Side-chain substitutions in a minibinder against a DUF5658 protein

The target, a DUF5658 domain-containing protein from an Alphaproteobacteria bacterium: MAHRITEREDRAPDRLGFGTAATRRRFRSHPRSASRTYWILLILFVELQIADILTTNHALALPGVWELNPLMAMSQAKLGAAWWVPKLAVVAYLCLAATLMRRRWPIVFAVSVSGLAVLGNISHF

The starting minibinder, two helices joined by a long loop: MSERRRRLLAVAIAFVFGPPPVPLDPDAPDGPDSPDGPRRPRRRARRAWARSLAAAERFLDLVDQ

The predicted pose of the binder on its target:
């Protein structure tokens, strides 16, 4: 009759064992268990942005191609060949924001959209 | 997150993921020699930006769910 009830409520001191383990259990252990994958996705996102810049440069060299993004168009008008600098600054901001988000799916979506954009650029070559 | 910060994030998202470069429609600017040529891309760019910003705001709503 004595009870295994403590087991349910106290994690059954069975081997929780030591006070130090309690500290670890207070954190929801989302210990970056996906941190390698998350890093890979962030790096891929940045590489896709670089590829987007390079393919946009090539696309804009073609006759009759127009930049519809008004902020990019203003950046190109004011900065010329260095137009990509504000884009990468904003990309860094978005990467920082992504690392602070509780959810991880936004980076997967960002990678997918960026990949499609690069492929779309290339498909017109 | 404050409303201002949310707006900045939405603008940043729309900036990076905004519409890609597109070929001008030769028939629409018809007049590639048309004096109004630049006006059409500007209006089209404004509409595309409005759509991109709306999409970024919806994306942030989904992230917050």
């Amino acid at each position: 009759m004595a009870h295994r009830i403590t087991e349910r409520e106290d994690r059954a001191p069975d081997r929780l064992g030591f006070g130090t383990a309690a500290t670890r259990r207070r954190f929801r252990s989302h210990p970056r268990s996906a941190s390698r994958t998350y890093w890979i996705l962030l790096i891929l996102f940045v590489e896709l942005q670089i590829a987007d810049i390079l393919t946009t440069n090539h696309a804009l060299a073609l006759p009759g191609v127009w930049e519809l993004n008004p902020l990019m168009a203003m950046s190109q008008a004011k900065l010329g060949a260095a137009w990509w600098v504000p884009k990468l600054a904003v990309v860094a901001y978005l990467c920082l924001a992504a690392t602070l988000m509780r959810r991880r799916w936004p980076i997967v979506f960002a990678v997918s959209v960026s990949g499609l954009a690069v492929l779309g650029n290339i498909s017109h070559f | 997150m404050s409303e201002r910060r949310r707006r900045l994030l939405a603008v940043a998202i729309a900036f990076v993921f905004g519409p890609p470069p597109v070929p001008l429609d030769p028939d629409a600017p018809d007049g590639p020699d048309s004096p109004d040529g630049p006006r059409r891309p500007r209006r089209r760019a404004r509409r595309a930006w409005a759509r991109s910003l709306a999409a970024a705001e919806r994306f942030l709503d989904l992230v917050d769910q």

The site on the target combines a largely hydrophobic helical surface, including Phe45, Val90, Tyr93, Leu94, Trp105 and Phe109, with a loop from Leu62 to Asn69. Asp52, Lys87, Asn121 and His124 add polar groups. All structures and outcomes here are computed, and none has been checked by experiment.

The starting design, which has no reliable modelled pose, is the first lead. Throughout, substituted residues belong to the binder, and the partners they touch belong to the target.

Step 1. P19I and L24P alter the loop, and F59I the second helix. Without a dependable pose, the old residues have no assignable partners. The calculation disfavors the set. The variant's placement is equally uncertain, so contacts offer no explanation.

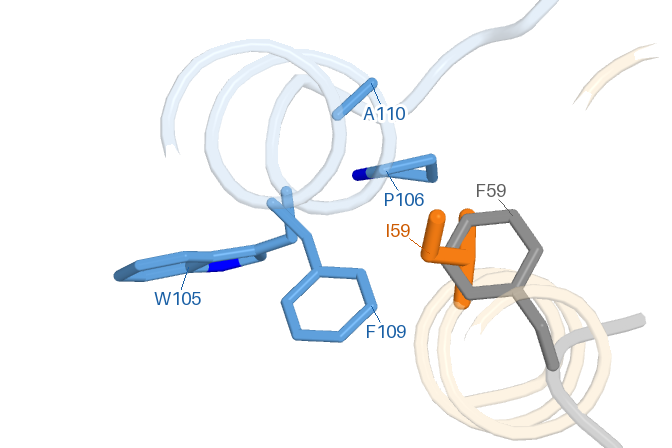
F59I near target Trp105, Pro106 and Phe109, with the old side chain gray, the new one orange and target residues blue. Only one of the repeated predictions is pictured each time, with dashes for its possible hydrogen bonds; the description keeps to bonds found in a majority of the models.

Step 2. P21G and P23L replace two loop prolines whose partners are unknown. The calculation is essentially indifferent, and the starting design remains the current lead. Removing these rings should loosen the backbone, but no definite binding mode emerges.

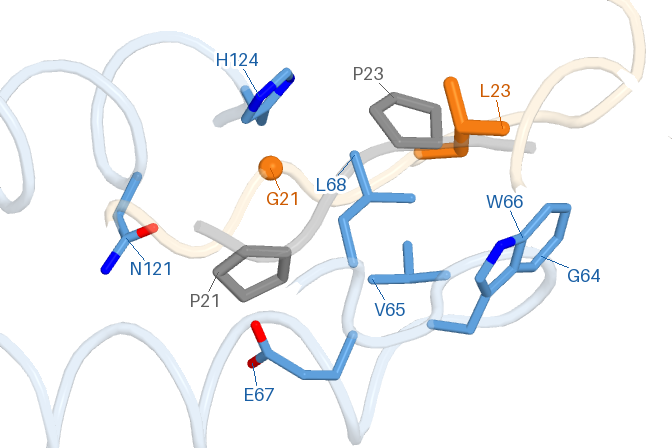
P21G and P23L beside target residues Gly64 to Leu68, Asn121 and His124.

Step 3. V16K in the first helix and P21D in the loop put charges at nonpolar positions with no established contacts. The pair is expected to hurt. Docking remains unresolved, leaving the cause open.

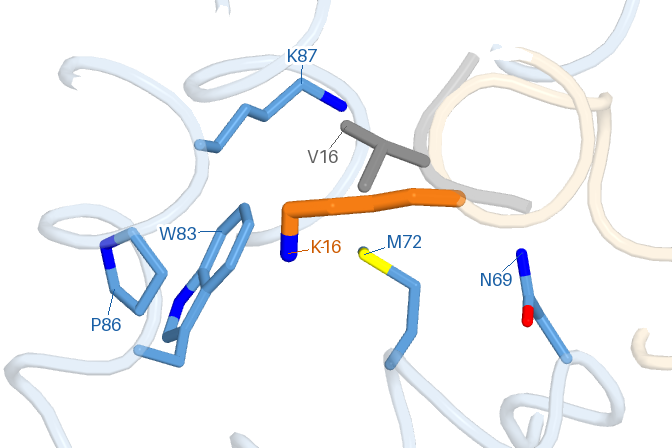
V16K near target Asn69, Met72, Trp83, Pro86 and Lys87, with the old binder laid onto the new pose.

Step 4. P23R in the loop and P41L in the second helix replace prolines that likewise lack assignable partners. The calculation strongly favors the pair, which becomes the current lead. A credible pose appears: Arg23 hydrogen-bonds to the backbone of target Pro63 and His124 and rests against Val65, while Leu41 meets Trp66. Arginine's long reach and multiple donors plausibly suit exposed carbonyls, and leucine suits an aromatic face, but their shares cannot be separated.

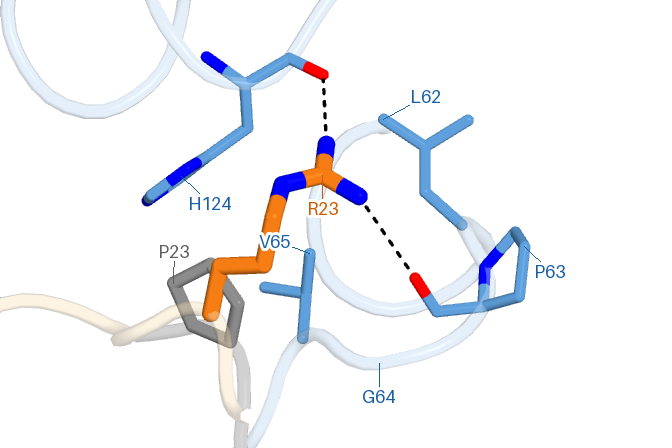
P23R with target Leu62, Pro63, Gly64, Val65 and His124.

Step 5. A12R, L24F and F59M come next. Ala12, in the first helix, touches target Tyr93; Leu24 lies against Trp66 and makes a main-chain hydrogen bond with Gly64; Phe59 covers Trp105, Pro106 and Phe109. Together the substitutions are heavily disfavored. Those partners all persist, and Arg12 adds Val90, so contacts alone do not explain the result. A charge on a hydrophobic surface, or the loss of an aromatic ring among aromatics, may be costly.

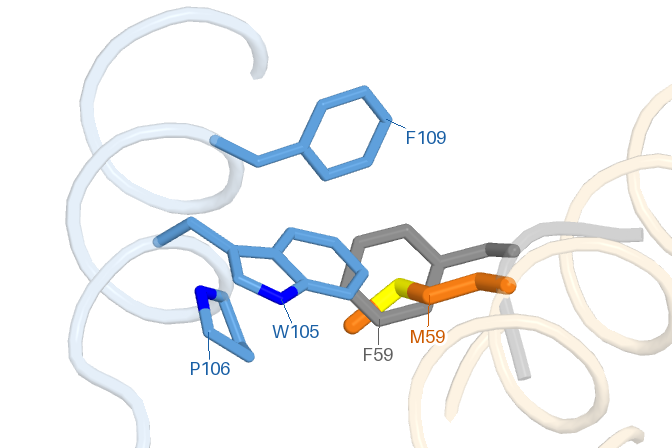
F59M against target Trp105, Pro106 and Phe109.

Step 6. R23P restores the loop proline, and R44L changes a second-helix residue lying on target Leu68. Arg23 has been bonding to the backbone of Pro63 and His124. This combination is expected to hurt badly. Leu44 retains Leu68, but Pro23 merely leans on His124, and binder Phe15 loses its hold on target Asn69 and Val90. Proline cannot donate hydrogen bonds, which is a likely part of the penalty.

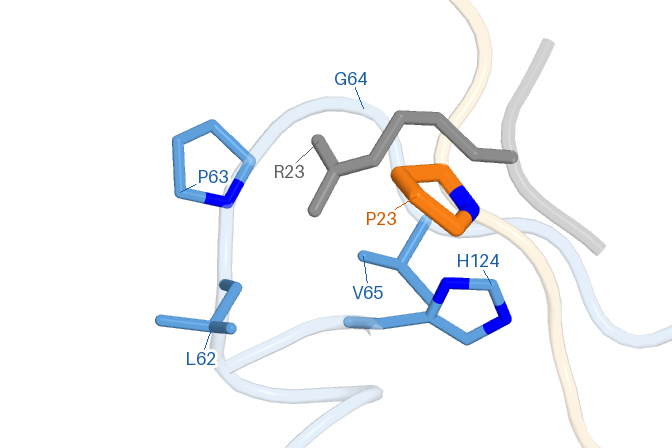
R23P beside target residues Leu62 to Val65 and His124.

Step 7. I13F enlarges a first-helix residue that only grazes target Leu94. V22A shrinks a loop residue that contacts Leu68 and shares a main-chain hydrogen bond with Trp66. The calculation disfavors them by a wide margin. Phe13 reaches Phe109 and Ala22 keeps both partners, yet binder Arg44 and Ala48 leave target Leu68. Valine's bulk may support the packing around that leucine, though the new ring could also be responsible.

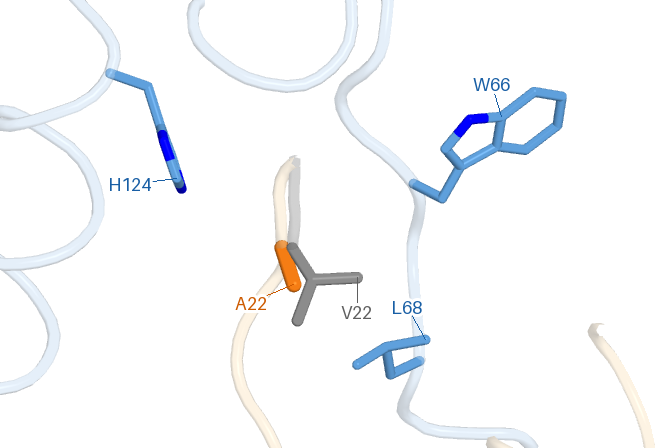
V22A with target Trp66, Leu68 and His124.

Step 8. L9I changes a first-helix contact with target Tyr93, and P32S a loop contact with Trp66. The variant is disfavored. Both contacts survive, but binder Ala12 slips off Tyr93. Isoleucine's branching near the backbone may suit the helix less well, and serine offers tryptophan less nonpolar surface than proline does.

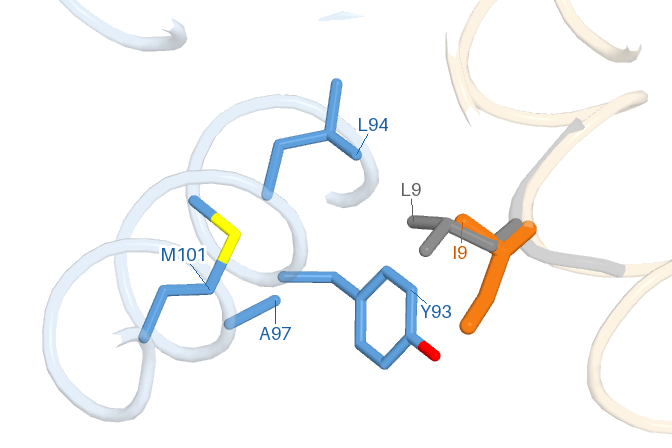
L9I near target Tyr93, Leu94, Ala97 and Met101.

Step 9. E3P in the first helix accompanies P20G and G31A in the loop. Glu3 and Gly31 have no lasting partners, and Pro20 just brushes target Leu68. The set is expected to help and becomes the current lead. Pro3 and Ala31 still make no steady contact, whereas Gly20 forms a main-chain hydrogen bond with Leu68. Binder Pro19 also gains a backbone bond to target Asn69, Pro21 meets Thr56, and Ala12 meets Leu94. Glycine's flexibility may let the loop settle, although its effect is not isolated.

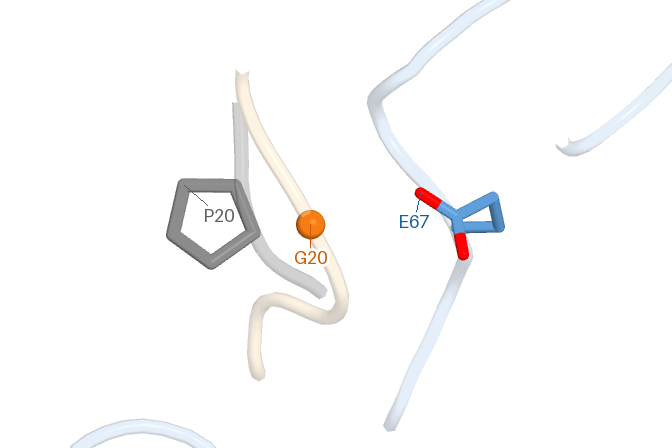
P20G beside target Glu67.

Step 10. F17V trims a first-helix ring that contacts target Phe45, Ala110 and Val113. R23E reverses the charge of the loop residue bonded to the backbone of Pro63 and His124. The calculation disfavors this pairing. Val17 reaches only Val113, and Glu23 skims Gly64, Val65 and His124. Both losses could matter: valine is too short to span the patch, and a carboxylate cannot donate to carbonyls.

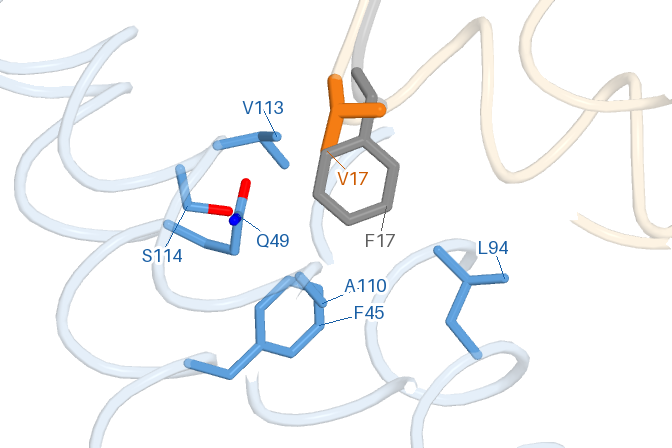
F17V with target Phe45, Leu94, Ala110 and Val113.

Step 11. L41I, R44Q and A48V all fall in the second helix. Leu41 now touches target Trp66 and Leu68 only lightly, while Arg44 and Ala48 rest on Leu68. The trio is expected to hurt. Ile41 contacts Trp66 and the other two keep Leu68, but binder Pro19 loses Leu68 and Asn69 packing, and its hydrogen bond shifts to the Asn69 backbone. Branched side chains may crowd the neighboring binder loop.

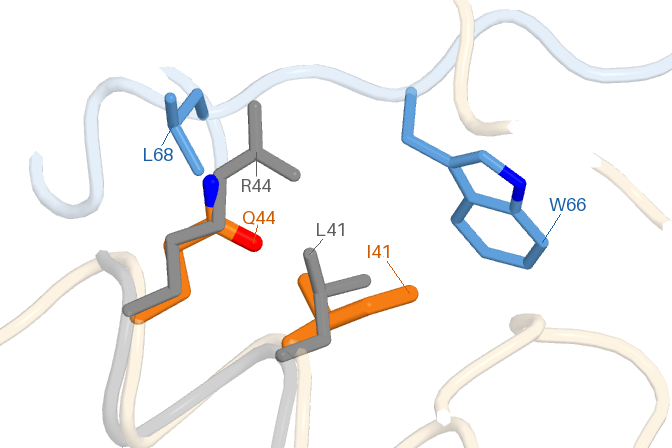
L41I and R44Q against target Trp66 and Leu68.

Step 12. G20R and V22I change two loop residues that make main-chain hydrogen bonds, with target Leu68 and Trp66 respectively; Val22 also contacts Leu68. Favored by the calculation, this variant becomes the current lead. Ile22 preserves valine's contacts. Arg20 gives up the Leu68 bond but forms a salt bridge with Asp52, hydrogen-bonds to Asn121 and lies along Ala117. These gains seem to outweigh the nearby positive charge of target Lys87 and the contacts shed by binder Pro19 and Pro21, though isoleucine's added bulk may contribute.

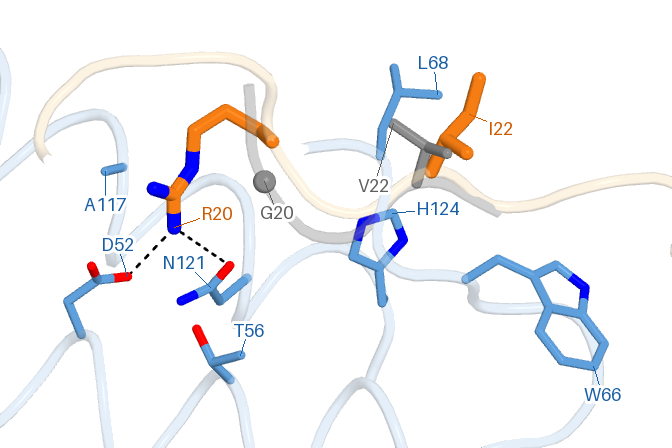
G20R and V22I among target Asp52, Trp66, Leu68, Ala117 and Asn121.

Step 13. F15E replaces a first-helix ring set against target Leu71, Met72, Pro86, Lys87 and Val90, with a backbone bond to Asn69. R20K alters the partner of Asp52 and Asn121. A large penalty is predicted. Glu15 retains only Leu71 and Met72, and Lys20 keeps the salt bridge but loses Asn121. A carboxylate probably fits this hydrophobic patch poorly, and lysine may be less able to bridge two polar partners.

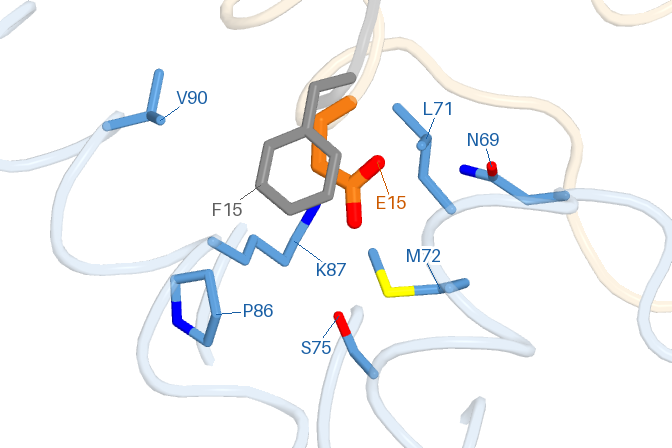
F15E among target Asn69, Leu71, Met72, Pro86, Lys87 and Val90.

Step 14. I22F in the loop and R44S in the second helix replace residues that both contact target Leu68. The calculation disfavors the change. Phe22 keeps Leu68 and the main-chain bond to Trp66, and adds packing on Trp66, while Ser44 scarcely reaches Leu68. Losing arginine's long aliphatic stem may cost more than the ring supplies, or the ring may itself fit awkwardly.

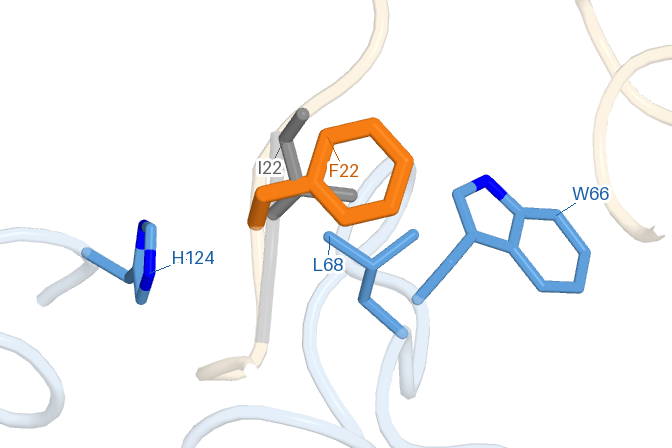
I22F with target Trp66, Leu68 and His124.

Step 15. I22E and L41I alter contacts with target Leu68 and Trp66. V63K replaces a second-helix residue that touches Met101, Trp105 and Pro106 and bonds through its backbone to Arg103. These substitutions are expected to hurt. Glu22 and Ile41 keep their partners, but Lys63 loses Pro106 and Arg103, binder Leu62 leaves Trp105, and Ala48 leaves Leu68. Charges at two nonpolar contacts are a plausible cause.

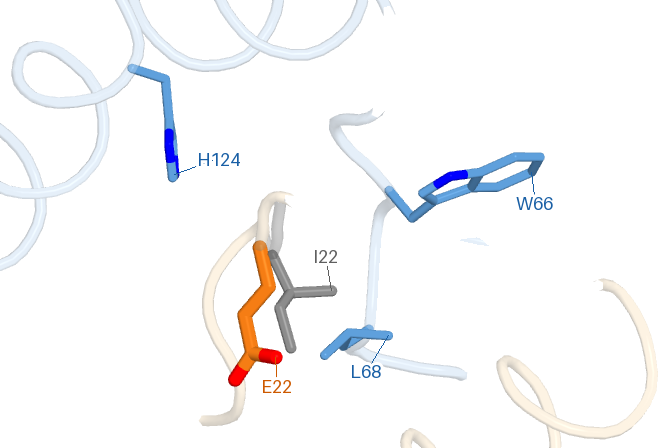
I22E beside target Trp66, Leu68 and His124.

Step 16. F15H changes the ring on the target patch from Leu71 to Val90. In the loop, P21K replaces a proline whose backbone bonds to His124, and L24V shortens a contact with Trp66. The calculation strongly disfavors the combination. Lys21 gains a salt bridge with Glu67, hydrogen bonds to Thr56 and Asn121, and broad packing, while Val24 keeps its partners. His15, however, loses Pro86 and Val90, and binder Ala12 and Val16 leave Leu94. Poorer seating of the first helix may outweigh the new polar contacts.

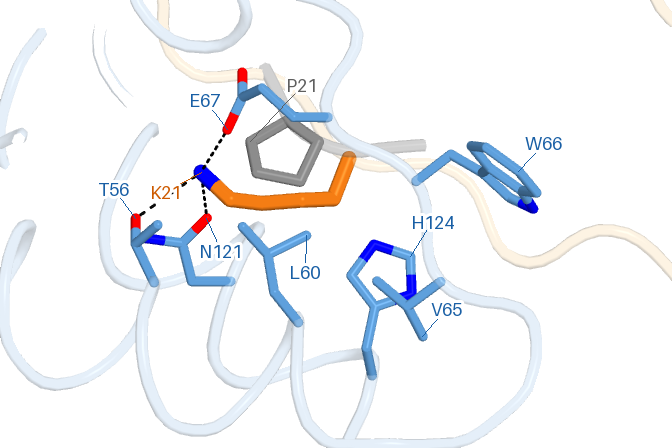
P21K among target Thr56, Leu60, Glu67, Asn121 and His124.

The best design overall is the lead from step 12, carrying E3P, P20R, V22I, P23R, G31A and P41L. Its predicted interface is confident and far better than that of the start.

Final sequence: MSPRRRRLLAVAIAFVFGPRPIRLDPDAPDAPDSPDGPRRLRRRARRAWARSLAAAERFLDLVDQ

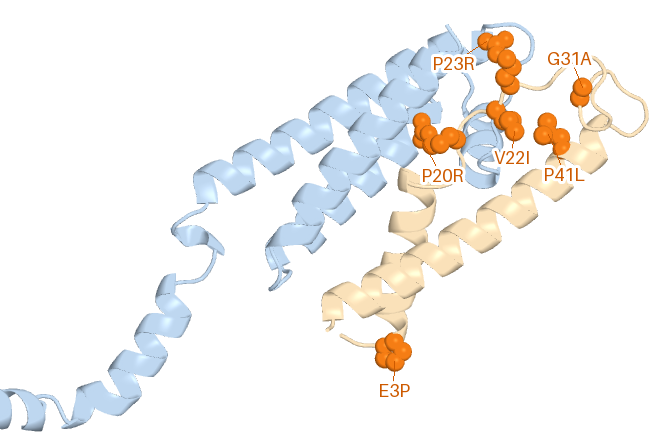
The final complex, with the target pale blue, the binder pale orange and side chains that differ from the start as orange spheres.

The predictions favor hydrophobic coverage of the target's helices. Binder Phe15 covers the patch from Leu71 to Val90, Phe17 reaches Phe45, Ala110 and Val113, and the small Ala12 and Val16 sit by Leu94. Phe59, Leu62 and Val63 gather around target Trp105.

Along the target loop, they favor main-chain pairing from binder Ile22 and Leu24, with nonpolar surface from positions 22, 24, 32, 41, 44 and 48 enclosing target Trp66 and Leu68. The preferred polar anchors are arginines, at binder position 20 for Asp52 and Asn121, and at 23 for the backbone of Pro63 and His124.

Since substitutions were only tested in groups, individual preferences remain inferences. The calculations argue against replacing either arginine, shrinking the phenylalanines, placing charges on hydrophobic patches, or accepting new polar contacts at the expense of first-helix packing.